The starting design is a 72-residue minibinder that lays three helices against a bacterial anti-sigma factor antagonist. Every structure and binding outcome described here is computed, and none has been measured.

Target sequence: MAVFQYSSTKHGGVTVIHIGGSLDAETSPKFDSKIKGEIDKGARKIVCNMAHLDYIASAGLGVLIAANDILSKQGGEIRLSAMNEKIKKIFKLLGFIRLFKLFESDQKAIDSFKGL

Starting design: NEGETAEERLERFAEENEGRLDRFVERMLRLRSAPPEERRRMLKQHLKELFELFGAEQDEVMREYLEDDDDQ

The two are predicted to dock like this:
């Protein structure tokens, strides 16, 4: 059942990543490898769509936090989109909304990189 | 345990550890100003402290919270 899904597309200067399934200790290394690969290929403005993410453990949170830190030194950022209410509550309770900007949709997150 | 839901356990964890969680967030925000040669080491240390705070117990609470579809 612990299936992790990952895809990415480009939308102008923004890389849009869709993740789904479960981010736990077994699947987070794959996520880490994939997102670092995007950064190595030049991605800087990243939208991470979480609409189909059913579960995230501390390991998955760590991948997001580490990737965002790497991007910050390169003039980039990860912005998050389409969280369900339960995952959003986890981020709010942990204070992580101070580390990430959250948006209701990919398009709103993409637009946020343009309306700076 | 006396009828405490996974949601309530998660809320209690966040409340009981508010200071440590706030400190983690502040350290991550300040990491952007750290000398480049220190950032990787500092990042690893900050994440280690976060993982020690969570432990397997809090990951399980989050799993139970996220898997509870009956309240939705």
């Amino acid at each position: 059942m612990a299936v992790f899904q990952y895809s990415s597309t480009k939308h102008g200067g923004v890389t849009v990543i869709h993740i789904g399934g479960s981010l736990d200790a077994e699947t987070s290394p794959k996520f880490d490898s994939k997102i670092k690969g995007e950064i190595d290929k030049g991605a800087r403005k990243i939208v991470c769509n979480m609409a189909h993410l059913d579960y995230i453990a501390s390991a998955g949170l760590g991948v997001l936090i580490a990737a965002n830190d790497i991007l910050s030194k390169q003039g980039g950022e990860i912005r998050l989109s389409a969280m369900n209410e339960k995952i959003k509550k986890i981020f709010k309770l942990l204070g992580f909304i101070r580390l990430f900007k959250l948006f209701e949709s990919d398009q709103k997150a993409i637009d946020s990189f343009k309306g700076l | 345990n006396e009828g405490e839901t996974a949601e309530e356990r998660l809320e209690r964890f966040a409340e009981e550890n508010e200071g440590r969680l706030d400190r983690f967030v502040e350290r991550m925000l300040r990491l952007r100003s750290a000398p480049p040669e220190e950032r990787r080491r500092m990042l690893k240390q900050h994440l280690k402290e976060l993982f020690e705070l969570f432990g397997a117990e809090q990951d399980e609470v989050m799993r139970e919270y996220l898997e509870d579809d009956d309240d939705q």

Binder helix 1 covers a hydrophobic patch formed by target Ile65, Leu93, Leu94, Phe96 and Leu99, with salt bridges to target Lys89 and Arg98. Helix 2 follows the target helix running from Ser58 to Lys73. Helix 3 rests on the target loop around Tyr55 and reaches target Lys86 and Ile90. Each variant is made from the working design, the best so far, which at first is this starting sequence.

D59N/R63A is predicted to bind more weakly. In helix 3, binder Asn59 keeps the aspartate's hydrogen bonds to target Ser58 but loses the backbone hydrogen bond to target Tyr55 and the packing against target Ala57. Binder Ala63 still touches that tyrosine, though it offers less surface than arginine. Either swap could be responsible, and neither is kept.

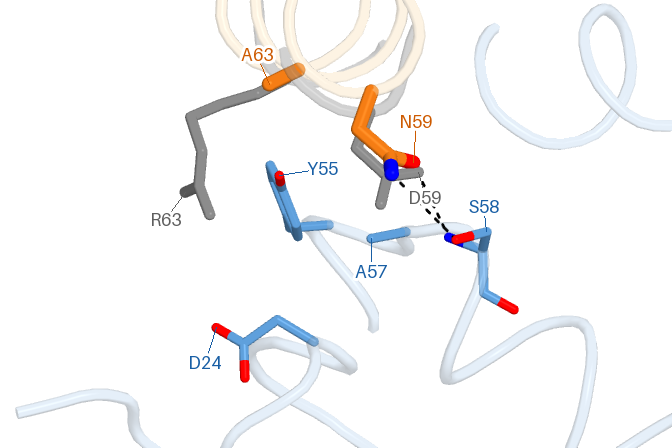
D59N/R63A beside target Tyr55, Ala57 and Ser58, with old side chains in gray, new ones in orange and target residues in blue. Dashes in these pictures mark polar contacts in a single prediction; only those that persist from model to model count as bonds in the text.

E26D/F51Y is predicted to bind more tightly and becomes the working design. In helix 1, the shorter binder Asp26 preserves the salt bridge to target Arg98. In helix 2, binder Tyr51 lies against target Ser58 and Gly62, as the phenylalanine does, where small residues leave room for a flat ring. The partners are unchanged, so the contacts do not explain the gain.

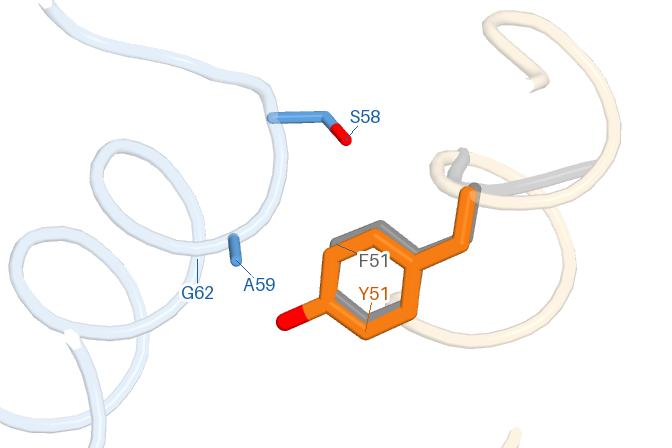
F51Y with target Ser58, Ala59 and Gly62.

With A14S/L31Y, the design is predicted to bind much more weakly. Both helix 1 swaps add a hydrogen bond to an existing contact: binder Ser14 to the backbone of target Leu93, and binder Tyr31 to target Asp69. However, binder Phe24 loses target Ile65, and binder Val25 loses target Phe96. The new bonds may not repay the lost hydrophobic packing, and the pair is dropped.

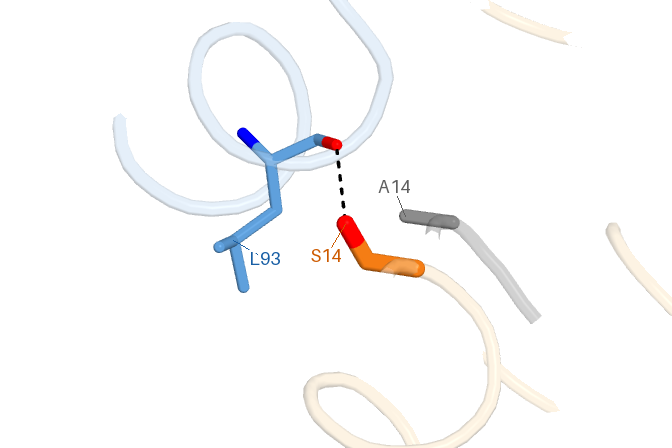
A14S next to target Leu93.

A14S/L43I is also predicted to bind much more weakly and is set aside. Binder Ser14 makes the same hydrogen bond. In helix 2, binder Ile43 keeps target Ala66 and reaches target Asp69, which binder Leu31 no longer touches. The shared serine is the natural suspect, perhaps because a hydroxyl is costly to bury beside a leucine, but it is never tested alone.

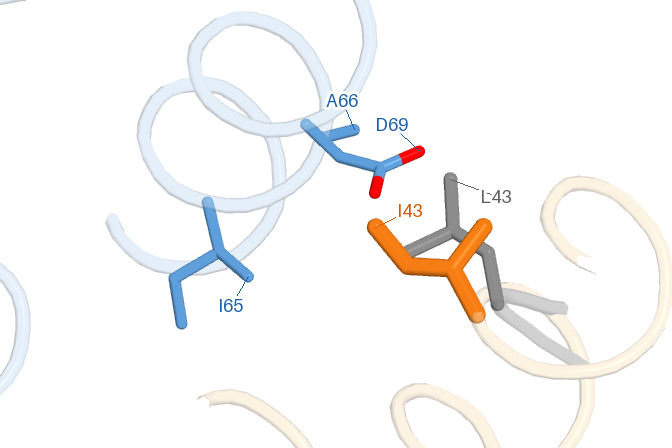
L43I with target Ile65, Ala66 and Asp69.

The L47I/R63K variant is predicted to bind more weakly, so the working design stands. Binder Ile47 in helix 2 adds target Ala66 to its contact with target Ile65, and binder Lys63 stays on target Tyr55. The cost may lie nearby, where binder Leu50 leaves target Phe96 and binder Asp59 loses its backbone hydrogen bond to target Tyr55. Even conservative swaps can unsettle their neighbours.

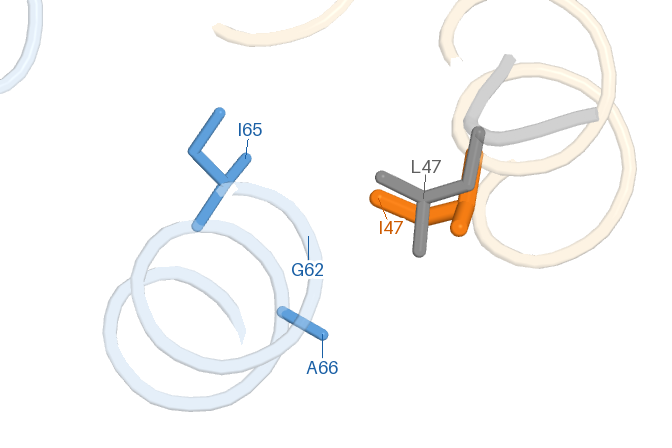
L47I among target Gly62, Ile65 and Ala66.

F13V/M28K is predicted to bind much more weakly and is discarded. In the working design, binder Phe13 and Met28 of helix 1 touch target Leu94 and Ile65, respectively. The variant cannot be placed reliably on the target, so its contacts are unknown. Shrinking one hydrophobic side chain and putting a charge on the other plausibly suits this nonpolar surface poorly.

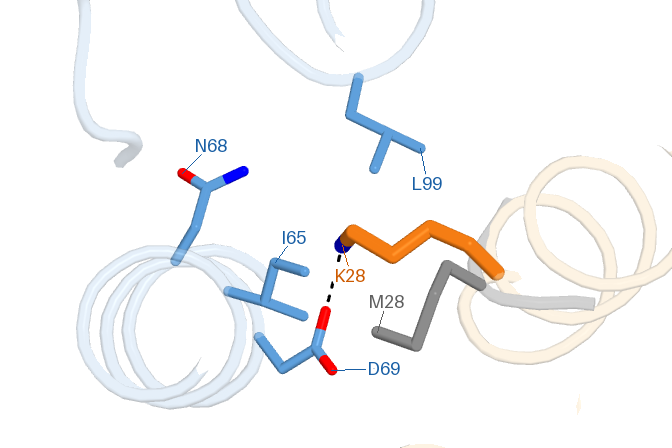
M28K with target Ile65, Asn68, Asp69 and Leu99.

Swapping two helix 1 neighbours, F24V/V25M, gives a design predicted to bind much more weakly. Binder Phe24 spans target Ile65 and Phe96, whereas valine there makes no lasting contact. Binder Met25 retains target Phe96, Arg98 and Leu99 and adds target Gly95. That extra reach apparently cannot replace the missing ring, and neither swap goes forward.

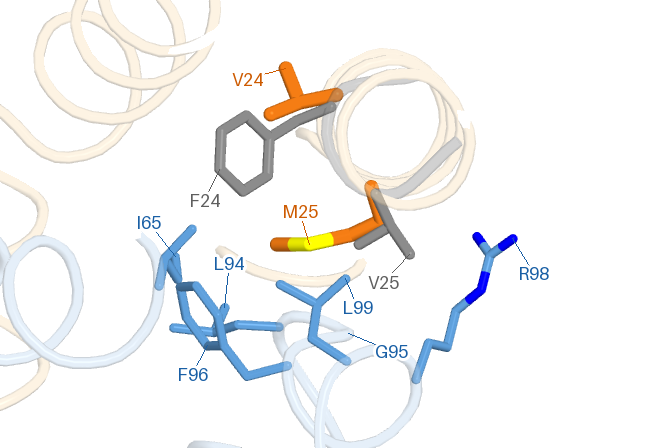
F24V/V25M with target Ile65, Gly95, Phe96, Arg98 and Leu99.

M62L/L66D, in helix 3, is predicted to bind much more weakly and is not kept. Binder Leu62 holds target Ile90 but loses target Ala57. Binder Asp66 gains a salt bridge and a backbone hydrogen bond to target Lys86 while giving up the leucine's contacts with target Ile87 and Ile90. Covering these isoleucines seems to matter more than pairing with the lysine.

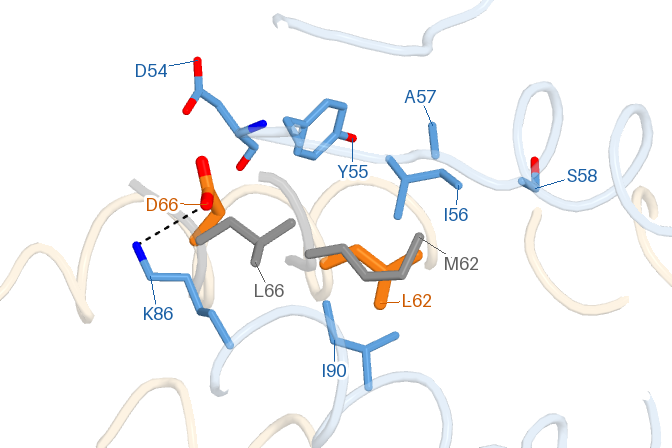
M62L/L66D near target Tyr55, Ala57, Lys86 and Ile90.

Given V25F/M62R, the binder is predicted to bind much more weakly. Binder Phe25 spreads onto target Leu94 and Gly95, while binder Arg62 touches target Tyr55 in place of Ala57 and Ile90. The whole binder shifts, and its Phe24 loses both target Ile65 and Phe96. Added bulk at the first site or charge at the second could drive the movement. Both swaps are dropped.

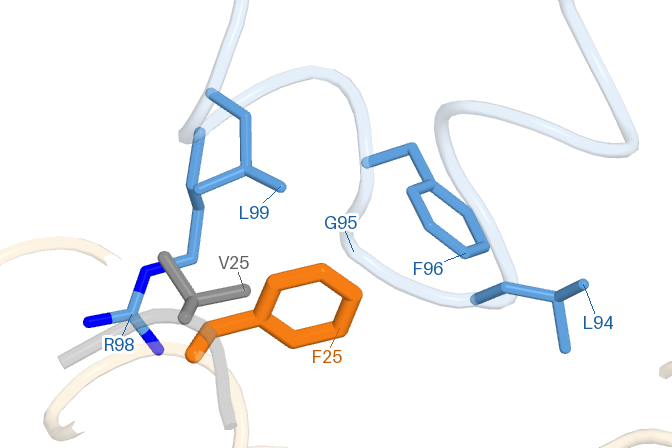
V25F with target Leu94, Gly95, Phe96, Arg98 and Leu99.

L21V/F24M is predicted to bind much more weakly, leaving the working design unchanged. In helix 1, binder Val21 trades target Leu94 for Gly95, Phe96 and Leu99. Binder Met24 keeps target Ile65 but exchanges target Phe96 for Leu99. Binder Val25 also loses target Phe96, and binder Leu47 loses target Ile65. Both new residues are hydrophobic, which suggests that this patch is sensitive to shape as well.

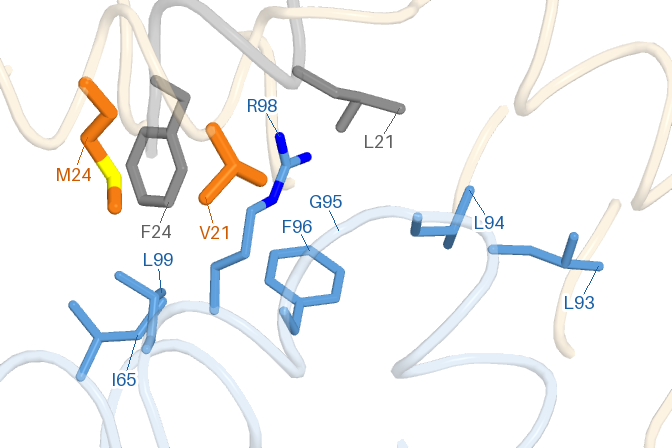
L21V/F24M with target Ile65, Leu94, Gly95, Phe96 and Leu99.

The helix 2 pair L47Y/F54T is predicted to bind much more weakly and is rejected. Binder Tyr47 still meets target Ile65, but binder Thr54 loses the phenylalanine's hold on target Ser58 and Leu94. Binder Leu43 and Leu50 also come away from target Ala66 and Phe96, respectively. A larger residue at one point and a smaller, polar one at another may keep the helix from seating evenly.

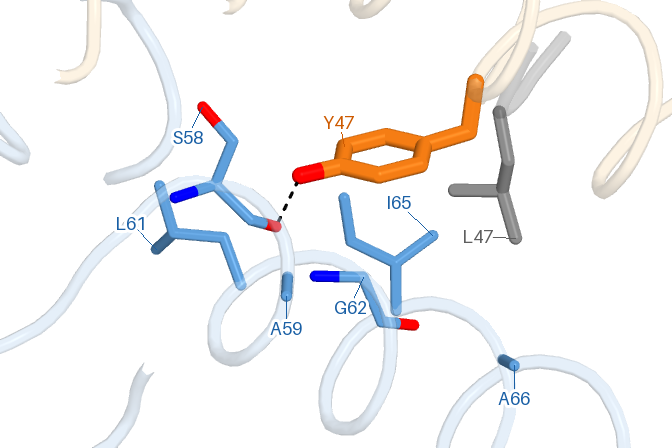
L47Y beside target Leu61, Gly62, Ile65 and Ala66.

F54L/D68S is predicted to bind more tightly, and both swaps join the working design. Unlike threonine, binder Leu54 maintains contact with target Ser58 and Leu94, so a ring appears unnecessary there. In the loop after helix 3, binder Ser68 keeps the backbone hydrogen bond to target Lys86 and adds another hydrogen bond to it. Either swap may supply the gain. Binder Asp22 also pairs with target Arg98, but that salt bridge appears in several rejected variants too.

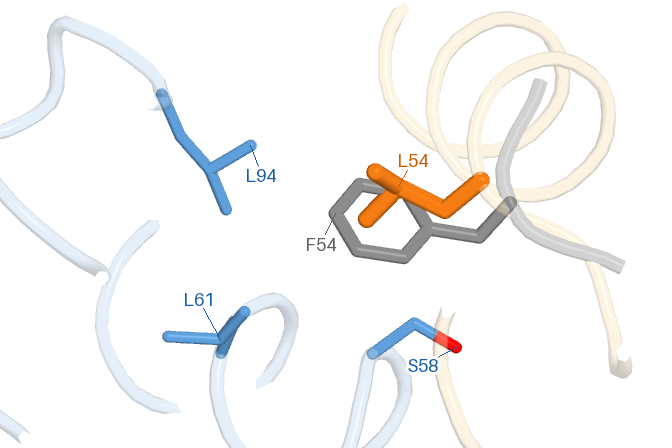
F54L with target Ser58, Leu61 and Leu94.

Against this new working design, A14Y/L29Q is predicted to bind much more weakly and is dropped. Binder Tyr14 reaches target Leu94 as well as Leu93, but binder Glu11 loses target Leu93. Further along helix 1, binder Gln29 replaces packing against target Leu99 with hydrogen bonds to target Arg98. Crowding by the tyrosine or the loss of nonpolar cover could account for the result.

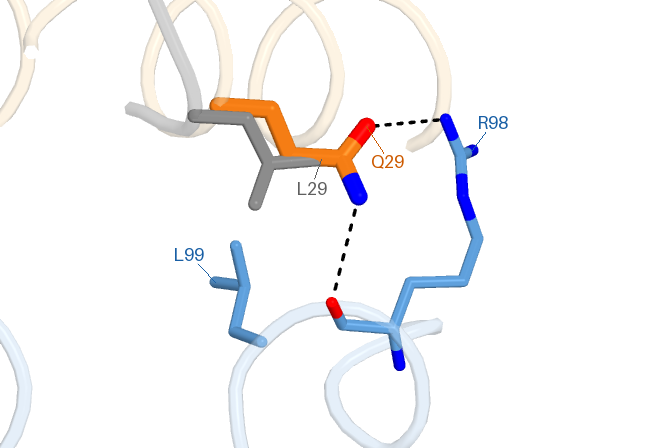
L29Q next to target Arg98 and Leu99.

L43T/L54G is predicted to bind much more weakly and goes no further. It removes two binder leucines from helix 2, one touching target Ala66 and the other target Ser58 and Leu94. No dependable bound arrangement emerges. Lost hydrophobic surface is a likely cause, and glycine may also destabilize the helix.

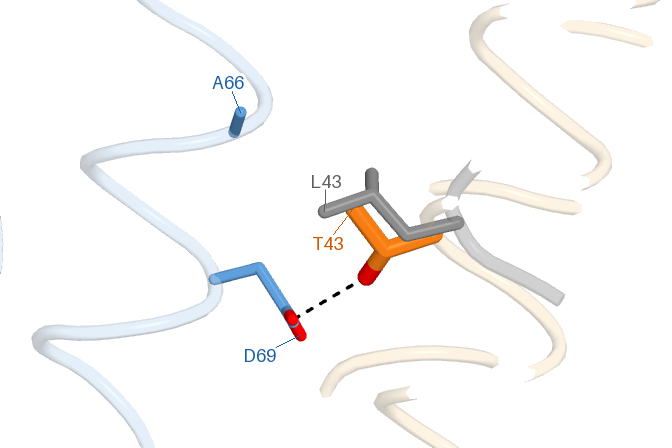
L43T with target Ala66 and Asp69.

With R39W/D70W, the design is predicted to bind much more weakly. Before the swaps, binder Arg39 in helix 2 forms a salt bridge with target Asp69 and a hydrogen bond with target Ser72, while binder Asp70 in the tail pairs with target Lys86. Tryptophan can make neither salt bridge, which may explain the loss, though the variant's placement is too uncertain to interpret. Neither swap is retained.

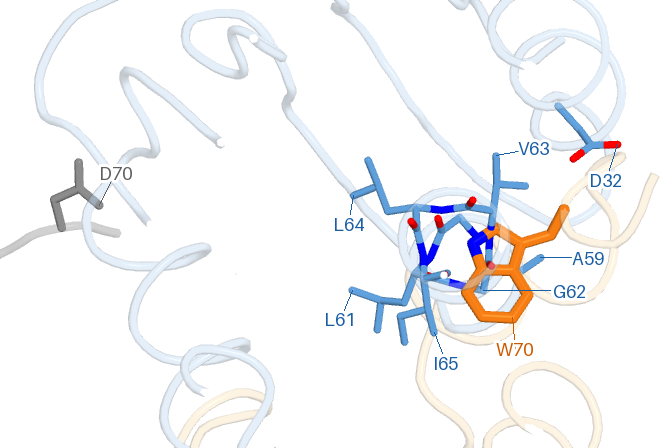
D70W, with the variant laid onto the working design's pose, shown with target Asp32 and Ala59 through Ile65.

P36E/D59N is predicted to bind about as tightly as the working design and is not adopted. In helix 2, binder Glu36 forms a salt bridge with target Lys73, where proline has no stable contact. Binder Asn59 keeps the hydrogen bonds to target Ser58 and, this time, its contacts with target Tyr55 and Ala57. Asparagine may therefore be tolerated, or the new salt bridge may offset a small cost.

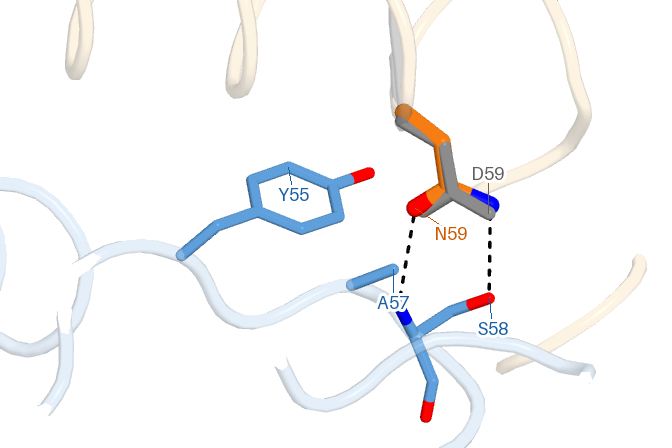
D59N with target Tyr55, Ala57 and Ser58.

The best design overall carries E26D/F51Y/F54L/D68S and is predicted to bind more tightly than the start, with a confidently modelled interface.

Final design: NEGETAEERLERFAEENEGRLDRFVDRMLRLRSAPPEERRRMLKQHLKELYELLGAEQDEVMREYLESDDDQ

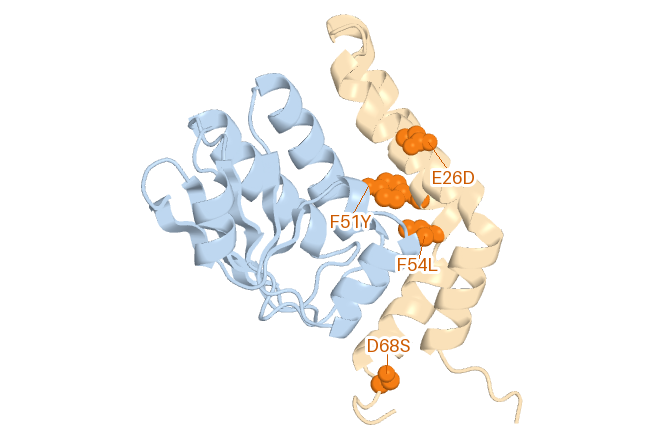
The final complex, with the target in pale blue, the binder in pale orange and the side chains of E26D/F51Y/F54L/D68S as orange spheres.

On this target, the predictions favor well-fitted hydrophobic side chains bordered by polar contacts, although every swap comes paired and single-position preferences remain inferences. Binder helix 1 does best with small Ala14, aromatic Phe24, compact Val25 and nonpolar Leu21, Met28 and Leu29 over target Ile65, Leu93, Leu94, Phe96 and Leu99. Helix 2 favors leucines at binder positions 43, 47 and 54, with binder Tyr51 over target Ser58 and Gly62. In helix 3, binder Met62 and Leu66 cover target Ile90, and binder position 59 supplies hydrogen bonds to target Ser58.

Around the rim, the favored design offers acidic side chains to target Lys89 and Arg98, binder Arg39 to target Asp69, and binder Ser68 and Asp70 to target Lys86. The predictions argue against cutting the hydrophobic anchors down to small residues, putting charges in their place, or adding bulk at binder positions 14 and 25. An extra hydrogen bond or salt bridge is not expected to help when it costs hydrophobic packing.